# Nanobody design against 7,8-dihydroneopterin aldolase

The target was 7,8-dihydroneopterin aldolase from Gammaproteobacteria.

Target sequence: MSDNVFIENIPTQAVIGVHTFEKAAAQKLLVSVEMATDIRQAAETDDIQYALDYDAISRFIDEFVRASRYALLEALAENLAAALFANFAMQSITLRLQKPGAITYTQQVGLLIHRQRPQD

Starting nanobody, numbered sequentially along the chain: DVQLQESGGGSVQAGGSLTLSCTASGLFVSLAIMGWYRQAPGKERELIATILDTGGIIYKDSVQGRFIITRDNTGDNTKSTVTLQMNRLKPEDTAVYYCNTADPFTYRATWGQGTRVTVSS

In silico complex, binder last:
Amino acid sequence: MSDNVFIENIPTQAVIGVHTFEKAAAQKLLVSVEMATDIRQAAETDDIQYALDYDAISRFIDEFVRASRYALLEALAENLAAALFANFAMQSITLRLQKPGAITYTQQVGLLIHRQRPQD
Amino acid sequence: DVQLQESGGGSVQAGGSLTLSCTASGLFVSLAIMGWYRQAPGKERELIATILDTGGIIYKDSVQGRFIITRDNTGDNTKSTVTLQMNRLKPEDTAVYYCNTADPFTYRATWGQGTRVTVSS
């Protein structure tokens, strides 16, 4: 069990899909991320340089998703997780991608993944 | 295994241009996300440009409009060359520039050795 920090429901959009009409227009998405990180050094020092930068992470996620054109949400999620590990210090990521209002009998449908930073 | 070779660094005067090149070799390397980072003396390494396997591009605000990233892949997916055209260079662009790949299947990043860029006034 580890300390987690989180950002919920980042509003963004991406071109997703294989059909021509899907590739013509971006679809709205909500992205939530939960990240394992050791918060003790930031808490002990009260120094922001030891904490995850939530604003930078939120902006990175939005920019990444808007720049992407994957056929599948699964591919978008895998590539986003890899990019997050390459650019930020979190030890693990729980990533939720949701399409608001996609199915009439449910509020949202989407994808949830859990990934760990590889150890050497 | 992915191998990276960077080139194109050097010294220029402010306002000048340089082109950096990074060739990544490996199985399915064209499917990796590639990026350019830089590290100025005494500072942490920072991402300046990312190019997705799908062709999407992200720039750090401080280089937007001055730097241009492009990507060329071989048809068998075993090589990917990323080029960073750096225009209107400023002294604050002085840094060691690193290329990397981020693998969406293993989540490992591979880093180049770095190429030094010096911009003098």
């Amino acid at each position: 069990m580890s300390d987690n920090v989180f950002i919920e429901n980042i509003p963004t959009q991406a071109v997703i899909g294989v059909h021509t009409f899907e590739k013509a227009a971006a679809q709205k998405l909500l992205v939530s991320v939960e990240m394992a990180t050791d918060i003790r050094q930031a808490a002990e020092t009260d120094d922001i340089q030891y904490a995850l930068d939530y604003d930078a992470i939120s902006r990175f996620i939005d920019e990444f998703v808007r720049a992407s054109r994957y056929a599948l949400l699964e591919a978008l999620a895998e590539n986003l997780a890899a990019a997050l590990f390459a650019n930020f210090a979190m030890q693990s990521i729980t990533l939720r991608l949701q399409k608001p209002g996609a199915i009439t009998y449910t509020q949202q449908v989407g994808l949830l993944i859990h990934r760990q930073r590889p150890q050497d | 295994d992915v191998q990276l070779q960077e080139s194109g660094g050097g010294s220029v005067q402010a306002g000048g241009s340089l082109t950096l090149s990074c060739t990544a070799s490996g199985l399915f390397v064209s499917l990796a996300i590639m990026g350019w980072y830089r590290q100025a003396p005494g500072k942490e390494r920072e991402l300046i440009a990312t190019i997705l396997d799908t062709g999407g591009i992200i720039y750090k605000d401080s280089v937007q409009g001055r730097f241009i990233i492009t990507r060329d892949n071989t048809g068998d997916n075993t090589k990917s060359t990323v080029t960073l055209q750096m225009n209107r260079l400023k002294p604050e662009d002085t840094a060691v520039y690193y290329c990397n790949t981020a693998d969406p299947f293993t989540y490992r990043a591979t880093w180049g050795q770095g190429t030094r860029v010096t911009v003098s006034s």

All structures and effects on binding described here were predicted by computation, not measured in a laboratory.

## CDR3 and CDR1 along a target helix

The first design carried Ala109→Ile in the binder's CDR3, where alanine had no consistent contact with the target. Predicted affinity rose. Ile109 reached target Ala86, while binder Ile33 gained contact with target Ala83 and binder Pro104 lost contact with target Glu78. The longer nonpolar side chain probably covered helix surface that alanine could not reach. This design became the baseline.

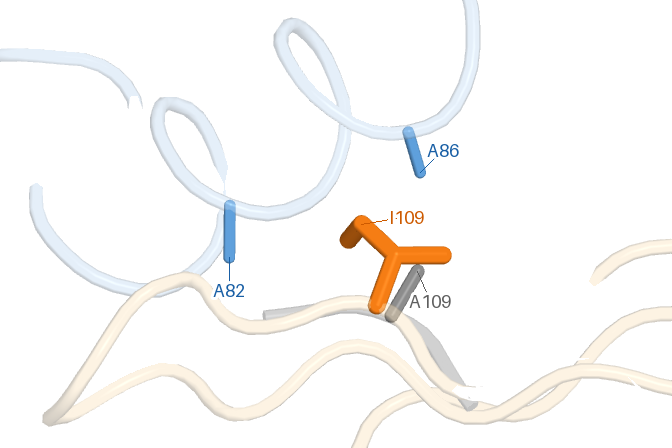
Ala109→Ile, with the old side chain in gray, the new one in orange, and target Ala82 and Ala86 in blue. Only one of the repeated predictions is pictured each time, with dashes for its possible hydrogen bonds; the text counts only contacts that most of the models share.

Tyr107→Phe removed a hydroxyl group from CDR3. The tyrosine had hydrogen-bonded to target Glu78 and Arg115 and lain against them, as well as Ala81, Ala82, Phe85 and Pro118. The mutation was predicted to improve binding. Phenylalanine kept all of this packing without the hydrogen bonds, which suggested that the ring was the useful part. A hydroxyl must shed water to enter an interface, and its bonds here may not have repaid that cost. Phe107 joined Ile109 in the baseline.

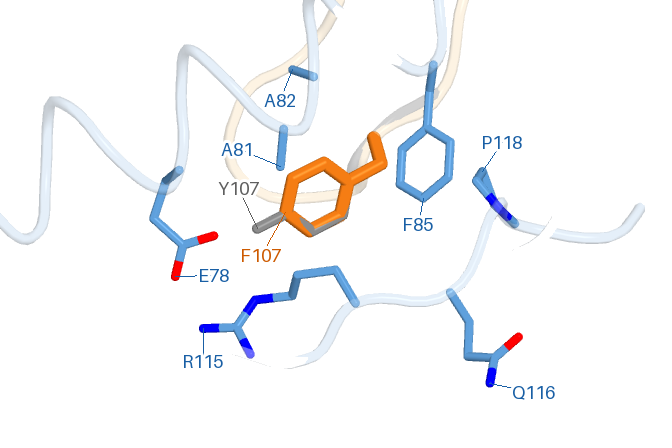
Tyr107→Phe among target Glu78, Ala81, Ala82, Phe85, Arg115 and Pro118.

In CDR1, Ile33→Thr replaced a residue that rested on target Phe64, Asn79 and Ala83. Predicted affinity increased. Threonine only grazed target Phe64, Tyr70 and Asn79, but binder Asp53, Thr54 and Pro104 gained packing against target Tyr70, Arg69 and Glu78, respectively. Binder Asp61 also no longer sat near the like charge of target Glu63. The smaller side chain may have let the surrounding loops settle more closely. Thr33 was carried forward with Phe107 and Ile109.

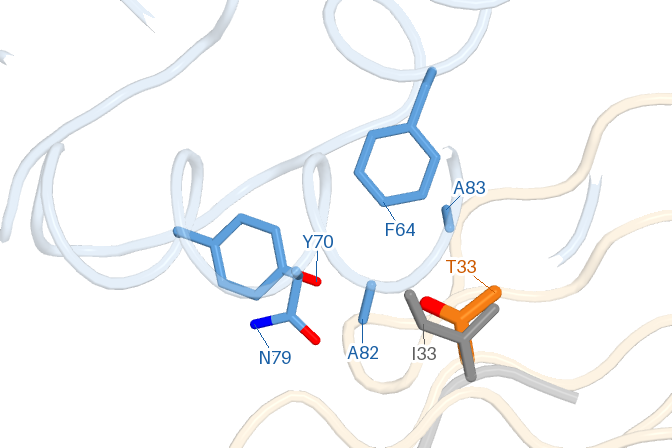
Ile33→Thr beside target Phe64, Tyr70, Asn79 and Ala83.

Pro104→Glu changed a CDR3 residue that touched target Glu78 and Asn79. Predicted affinity fell sharply, and proline was kept. The nanobody could not be placed reliably on the target, so there were no new contacts to interpret. Repulsion from target Glu78 was one plausible cause, and loss of proline's restraint on the loop was another.

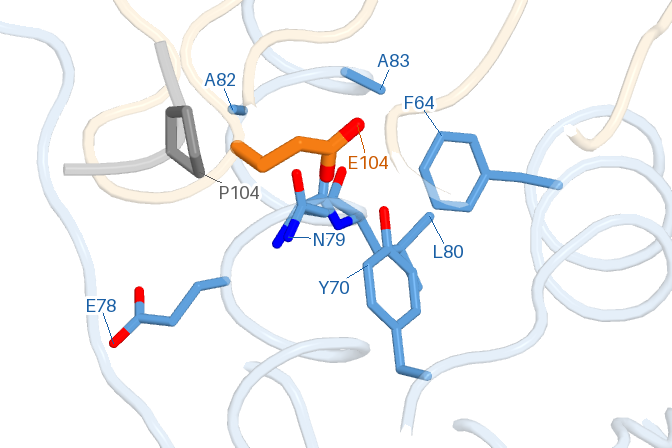
Pro104→Glu laid onto the baseline pose, near target Tyr70, Glu78 and Asn79.

Phe107→Trp enlarged the CDR3 ring that lay against Glu78, Ala81, Ala82 and Phe85 of the target helix and the nearby Arg115 and Pro118. This was predicted to impair binding severely, and the baseline stood. No dependable bound structure emerged. The fused rings of tryptophan may have been too broad for a site that accommodated phenylalanine and tyrosine.

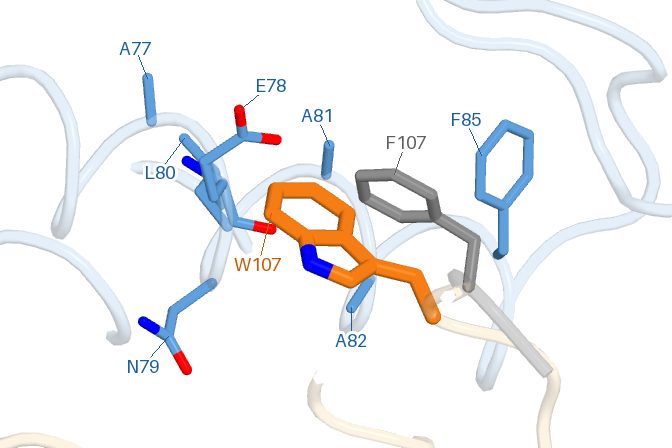
Phe107→Trp superimposed on the baseline pose, with target Glu78, Ala81, Ala82 and Phe85.

## CDR2 beside target Ala67

Gly56→Ile added a branched side chain to CDR2, where glycine only brushed target Ala67. Predicted affinity dropped far below the baseline, so the mutation was discarded. The binding arrangement was uncertain. There may have been little room for a side chain, or the loop may have needed backbone angles that glycine adopts more easily than other residues.

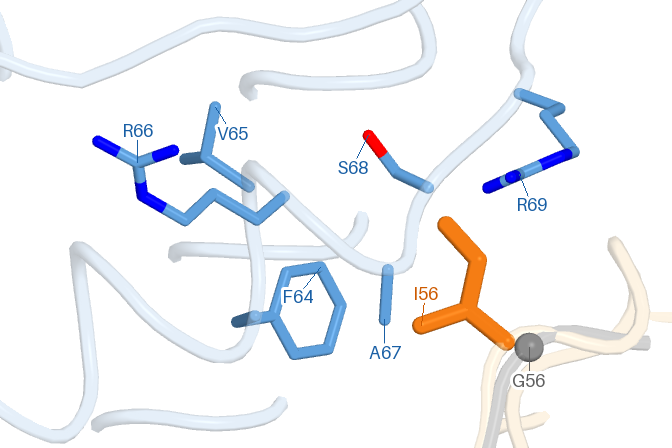
Gly56→Ile overlaid on the baseline pose, beside target residues Phe64 to Arg69.

Gly56→Leu put a side chain that branches farther from the backbone at the same glancing contact with target Ala67. It too was predicted to impair binding greatly, and glycine stayed. The model gave no trustworthy complex, and the outcome suggested that isoleucine's particular branching had not been the whole problem.

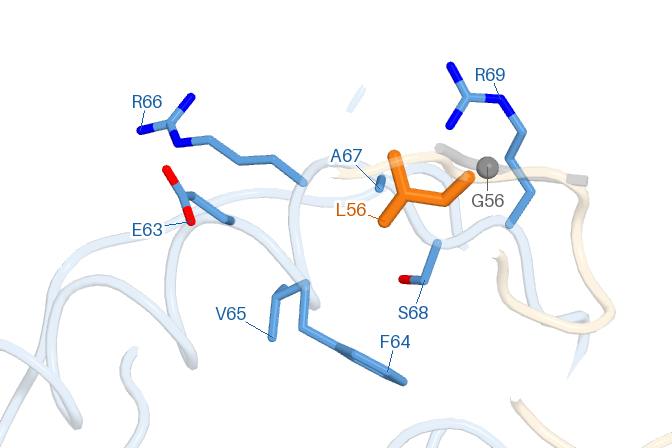
Gly56→Leu laid onto the baseline pose, beside target residues Glu63 to Arg69.

## CDR3 around target Ala82

Asp103→Tyr exchanged an acid for an aromatic ring at a CDR3 position in marginal contact with target Ala82. Predicted affinity fell, and aspartate was retained. Tyrosine made no more of that contact, but the interface shifted elsewhere. Binder Phe105 took over from Phe107 against target Glu78, binder Arg108 lost its salt bridge to target Asp120, and binder Ile58 left target Ala67. Binder Asp61 also came close to target Glu63 again. The cost therefore seemed indirect, perhaps arising from a change in loop shape.

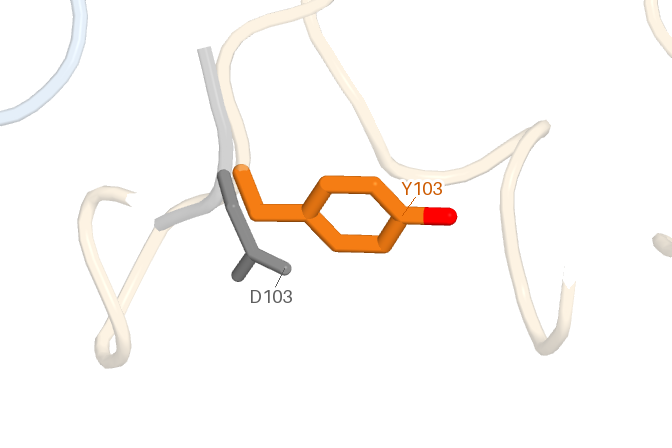
Asp103→Tyr, with no target residue near enough to be drawn.

Phe107→Gln substituted a flexible amide for the binder ring that spanned the target surface from Glu78 and Phe85 to Arg115 and Pro118. The predicted loss of affinity was large, and the design was set aside. Its position on the target remained unresolved. Glutamine can form hydrogen bonds, but it probably could not replace a broad nonpolar face.

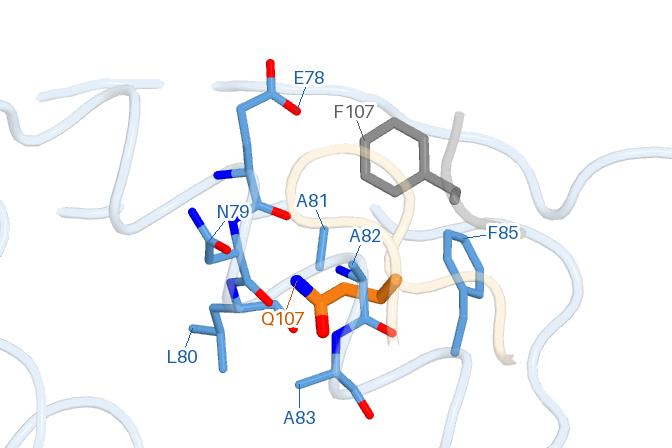
Phe107→Gln overlaid on the baseline pose, with target Glu78, Ala81, Ala82 and Phe85.

Phe107→Leu replaced the same ring, in the same target site, with an aliphatic side chain. Predicted affinity fell steeply, so Phe107 remained. Leucine still touched target Ala82, Phe85, Arg115 and Pro118, but no longer Glu78 or Ala81. Binder Ile58 lost contact with target Ala67, as did binder Ile109 with target Phe85. Hydrophobicity alone appeared insufficient: the variants together pointed to a site suited to a flat, six-membered ring.

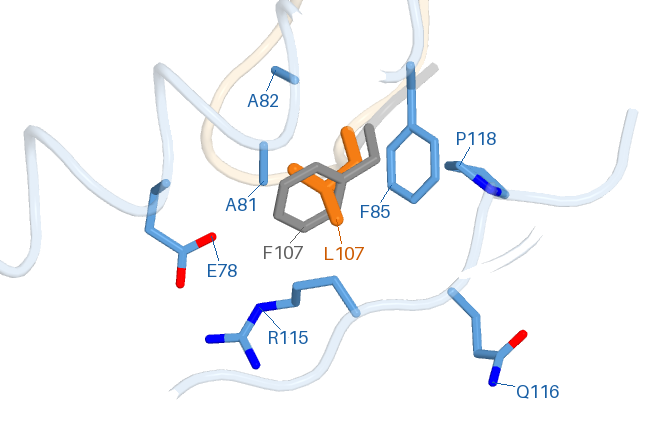
Phe107→Leu among target Glu78, Ala81, Ala82, Phe85, Arg115 and Pro118.

## CDR2 and CDR1 near target Phe64 and Tyr70

Gly56→Phe introduced an aromatic ring where the CDR2 glycine skimmed target Ala67. The mutation was predicted to impair binding strongly and was not adopted. No reliable placement was found, and a flat side chain seemed no easier to accommodate than a branched one.

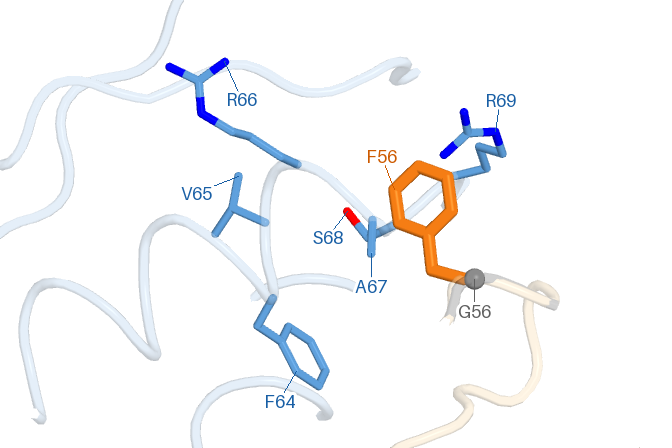
Gly56→Phe superimposed on the baseline pose, beside target residues Phe64 to Arg69.

Thr54→Ile removed the hydroxyl and added bulk at a CDR2 position lying against Arg69 and Tyr70 in a target loop. Predicted affinity fell a long way, and threonine was kept. Isoleucine held on to Arg69 but not Tyr70. Binder Leu52 now touched target Tyr70, whereas binder Asp53 lost its hydrogen bond and packing with that residue. Threonine may have helped position its neighbor for those interactions.

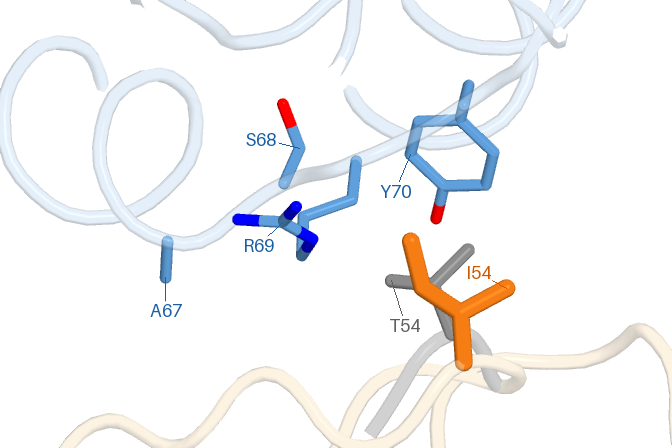
Thr54→Ile beside target Ala67, Ser68, Arg69 and Tyr70.

Ile57→Val shortened a CDR2 side chain that had only faint contact with target Ala67. Predicted affinity was essentially unchanged, and the baseline kept isoleucine. Valine's contact was just as faint, although binder Leu52 gained packing against target Ala67. The missing carbon probably contributed little to the interface.

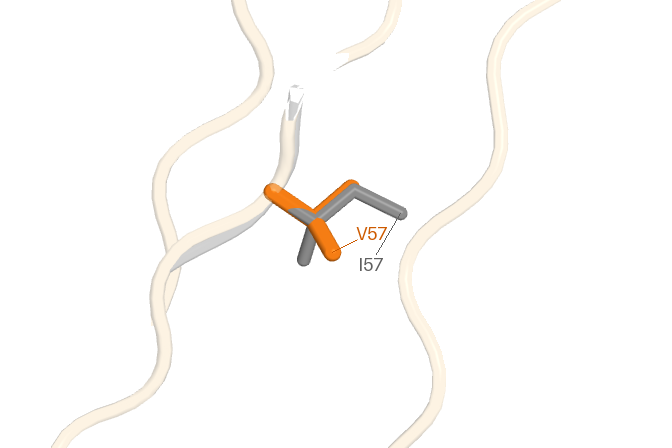
Ile57→Val, with no target residue within drawing distance.

Ile58→Arg placed a long, positively charged side chain in CDR2, where isoleucine lay across Glu63, Phe64 and Ala67 of a target helix. This was predicted to impair binding substantially, and Ile58 stayed. The model did not settle on a credible complex. Although arginine can pair with glutamate, any attraction to target Glu63 was probably outweighed by losing compact nonpolar packing on Phe64 and Ala67.

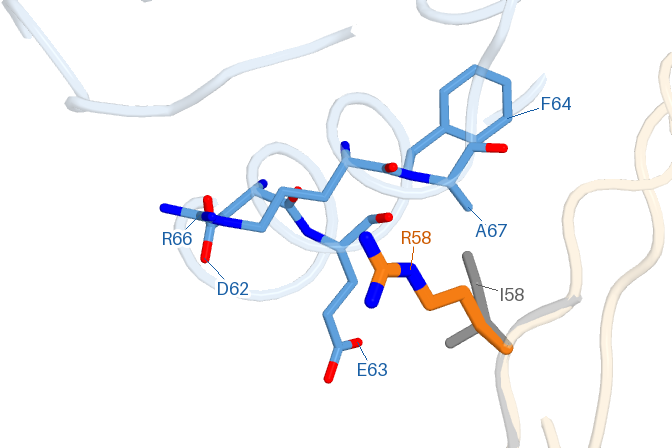
Ile58→Arg laid onto the baseline pose, near target Glu63, Phe64 and Ala67.

Gly56→Ser added a small polar group at the binder glycine's light contact with target Ala67. Predicted affinity dropped sharply, leaving the baseline as it was. The bound orientation was again uncertain. Because serine is neither bulky nor hydrophobic, the result strengthened the inference that this position needed glycine's backbone freedom or its lack of a side chain.

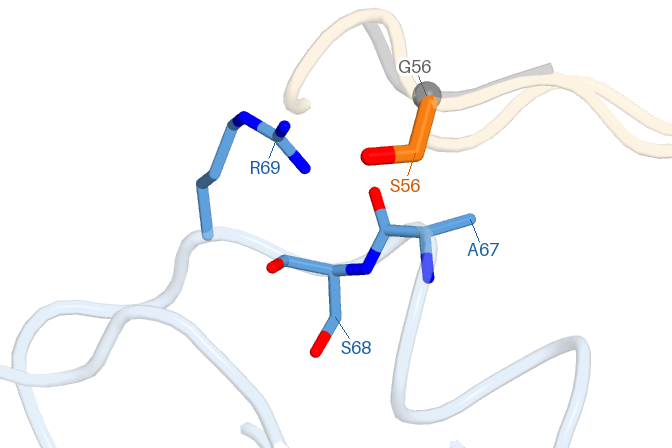
Gly56→Ser overlaid on the baseline pose, with target Ala67, Ser68 and Arg69.

Gly56→Met gave the same CDR2 position, at the edge of target Ala67, a flexible, unbranched side chain. Binding was predicted to be much impaired, and the mutation was dropped. No contacts could be assigned with confidence. Flexibility in a side chain apparently could not stand in for glycine.

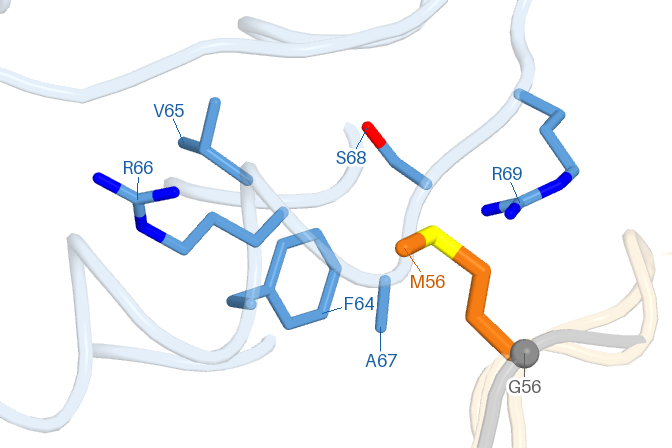
Gly56→Met laid onto the baseline pose, beside target residues Phe64 to Arg69.

Thr54→Asn put an amide where the binder threonine met target Arg69 and Tyr70. Predicted affinity fell heavily, so Thr54 remained. Asparagine lay against Arg69 and hydrogen-bonded to its backbone, but gave up Tyr70. As with isoleucine, binder Leu52 gained contact with target Tyr70 while binder Asp53 lost its hydrogen bond and packing there. The same loss with polar and nonpolar replacements suggested that threonine's particular shape supported the hold on Tyr70, and that a new hydrogen bond could not compensate.

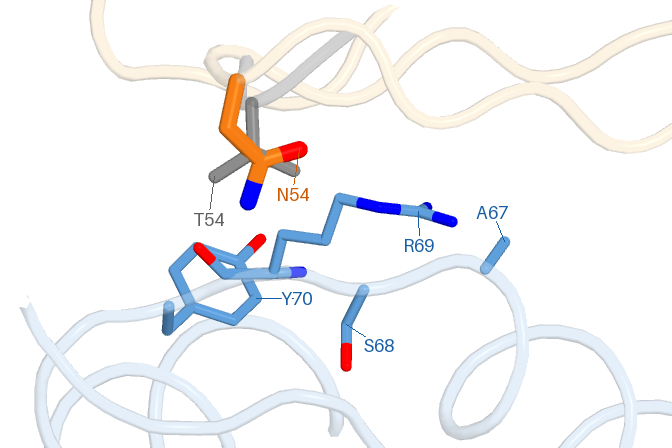
Thr54→Asn beside target Ala67, Ser68, Arg69 and Tyr70.

Thr33→Asp introduced a negative charge into CDR1, where threonine lightly touched target Phe64, Tyr70 and Asn79. It was predicted to impair binding severely and was not kept. Without a dependable structure, the cause remained open. Isoleucine and threonine had both been accommodated here, so the likely difficulty was partly burying a carboxylate without a compensating charge.

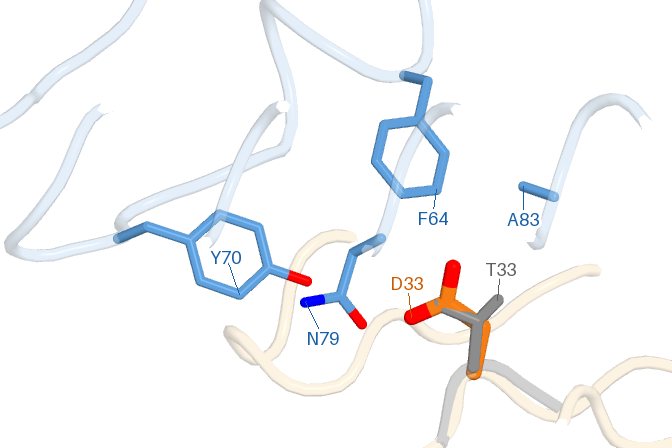
Thr33→Asp superimposed on the baseline pose, with target Phe64, Tyr70, Asn79 and Ala83.

## The interface as a whole

The best design combined Ile33→Thr, Tyr107→Phe and Ala109→Ile. Its predicted binding was far better than that of the starting nanobody, and its interface was modelled with confidence.

Final sequence: DVQLQESGGGSVQAGGSLTLSCTASGLFVSLATMGWYRQAPGKERELIATILDTGGIIYKDSVQGRFIITRDNTGDNTKSTVTLQMNRLKPEDTAVYYCNTADPFTFRITWGQGTRVTVSS

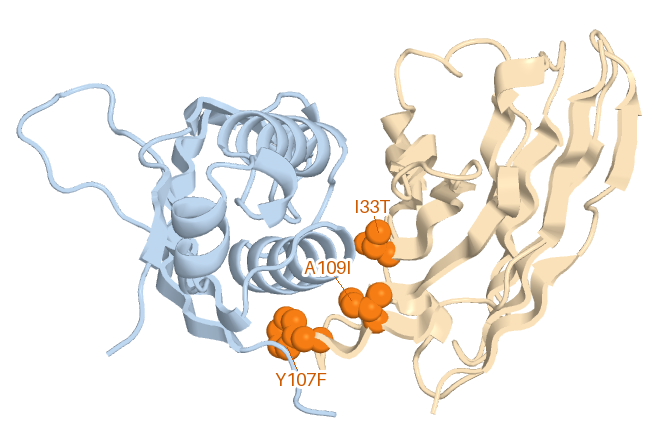
The final complex, with the target in pale blue, the binder in pale orange and the side chains that differ from the start as orange spheres.

In CDR3, the predictions favored well-fitted nonpolar side chains: phenylalanine at 107 between the target helix and Arg115 and Pro118, isoleucine at 109 against target Phe85 and Ala86, and proline at 104 against target Glu78 and Asn79. In CDR2, they favored isoleucine at 58 over target Phe64 and Ala67, glycine at 56, and threonine at 54, beside the hydrogen bond from binder Asp53 to target Tyr70. Binder position 33 did best with the small, uncharged threonine.

Other contacts were present in the model but were not tested by mutation. Binder Arg108 formed a salt bridge with target Asp120, binder Ala102 met target Ala82, and binder Leu52 lay on target Phe64 and Ser68. From the nanobody framework, Tyr37 hydrogen-bonded to target Asn87 and Leu47 touched target Phe60.

The predictions disfavored every side chain tried at binder position 56, an acid at 33 or 104, arginine at 58, tyrosine at 103, and a larger ring or a nonaromatic residue at 107. They also disfavored replacements at 54 that loosened the hold on target Tyr70, even when a new hydrogen bond formed nearby.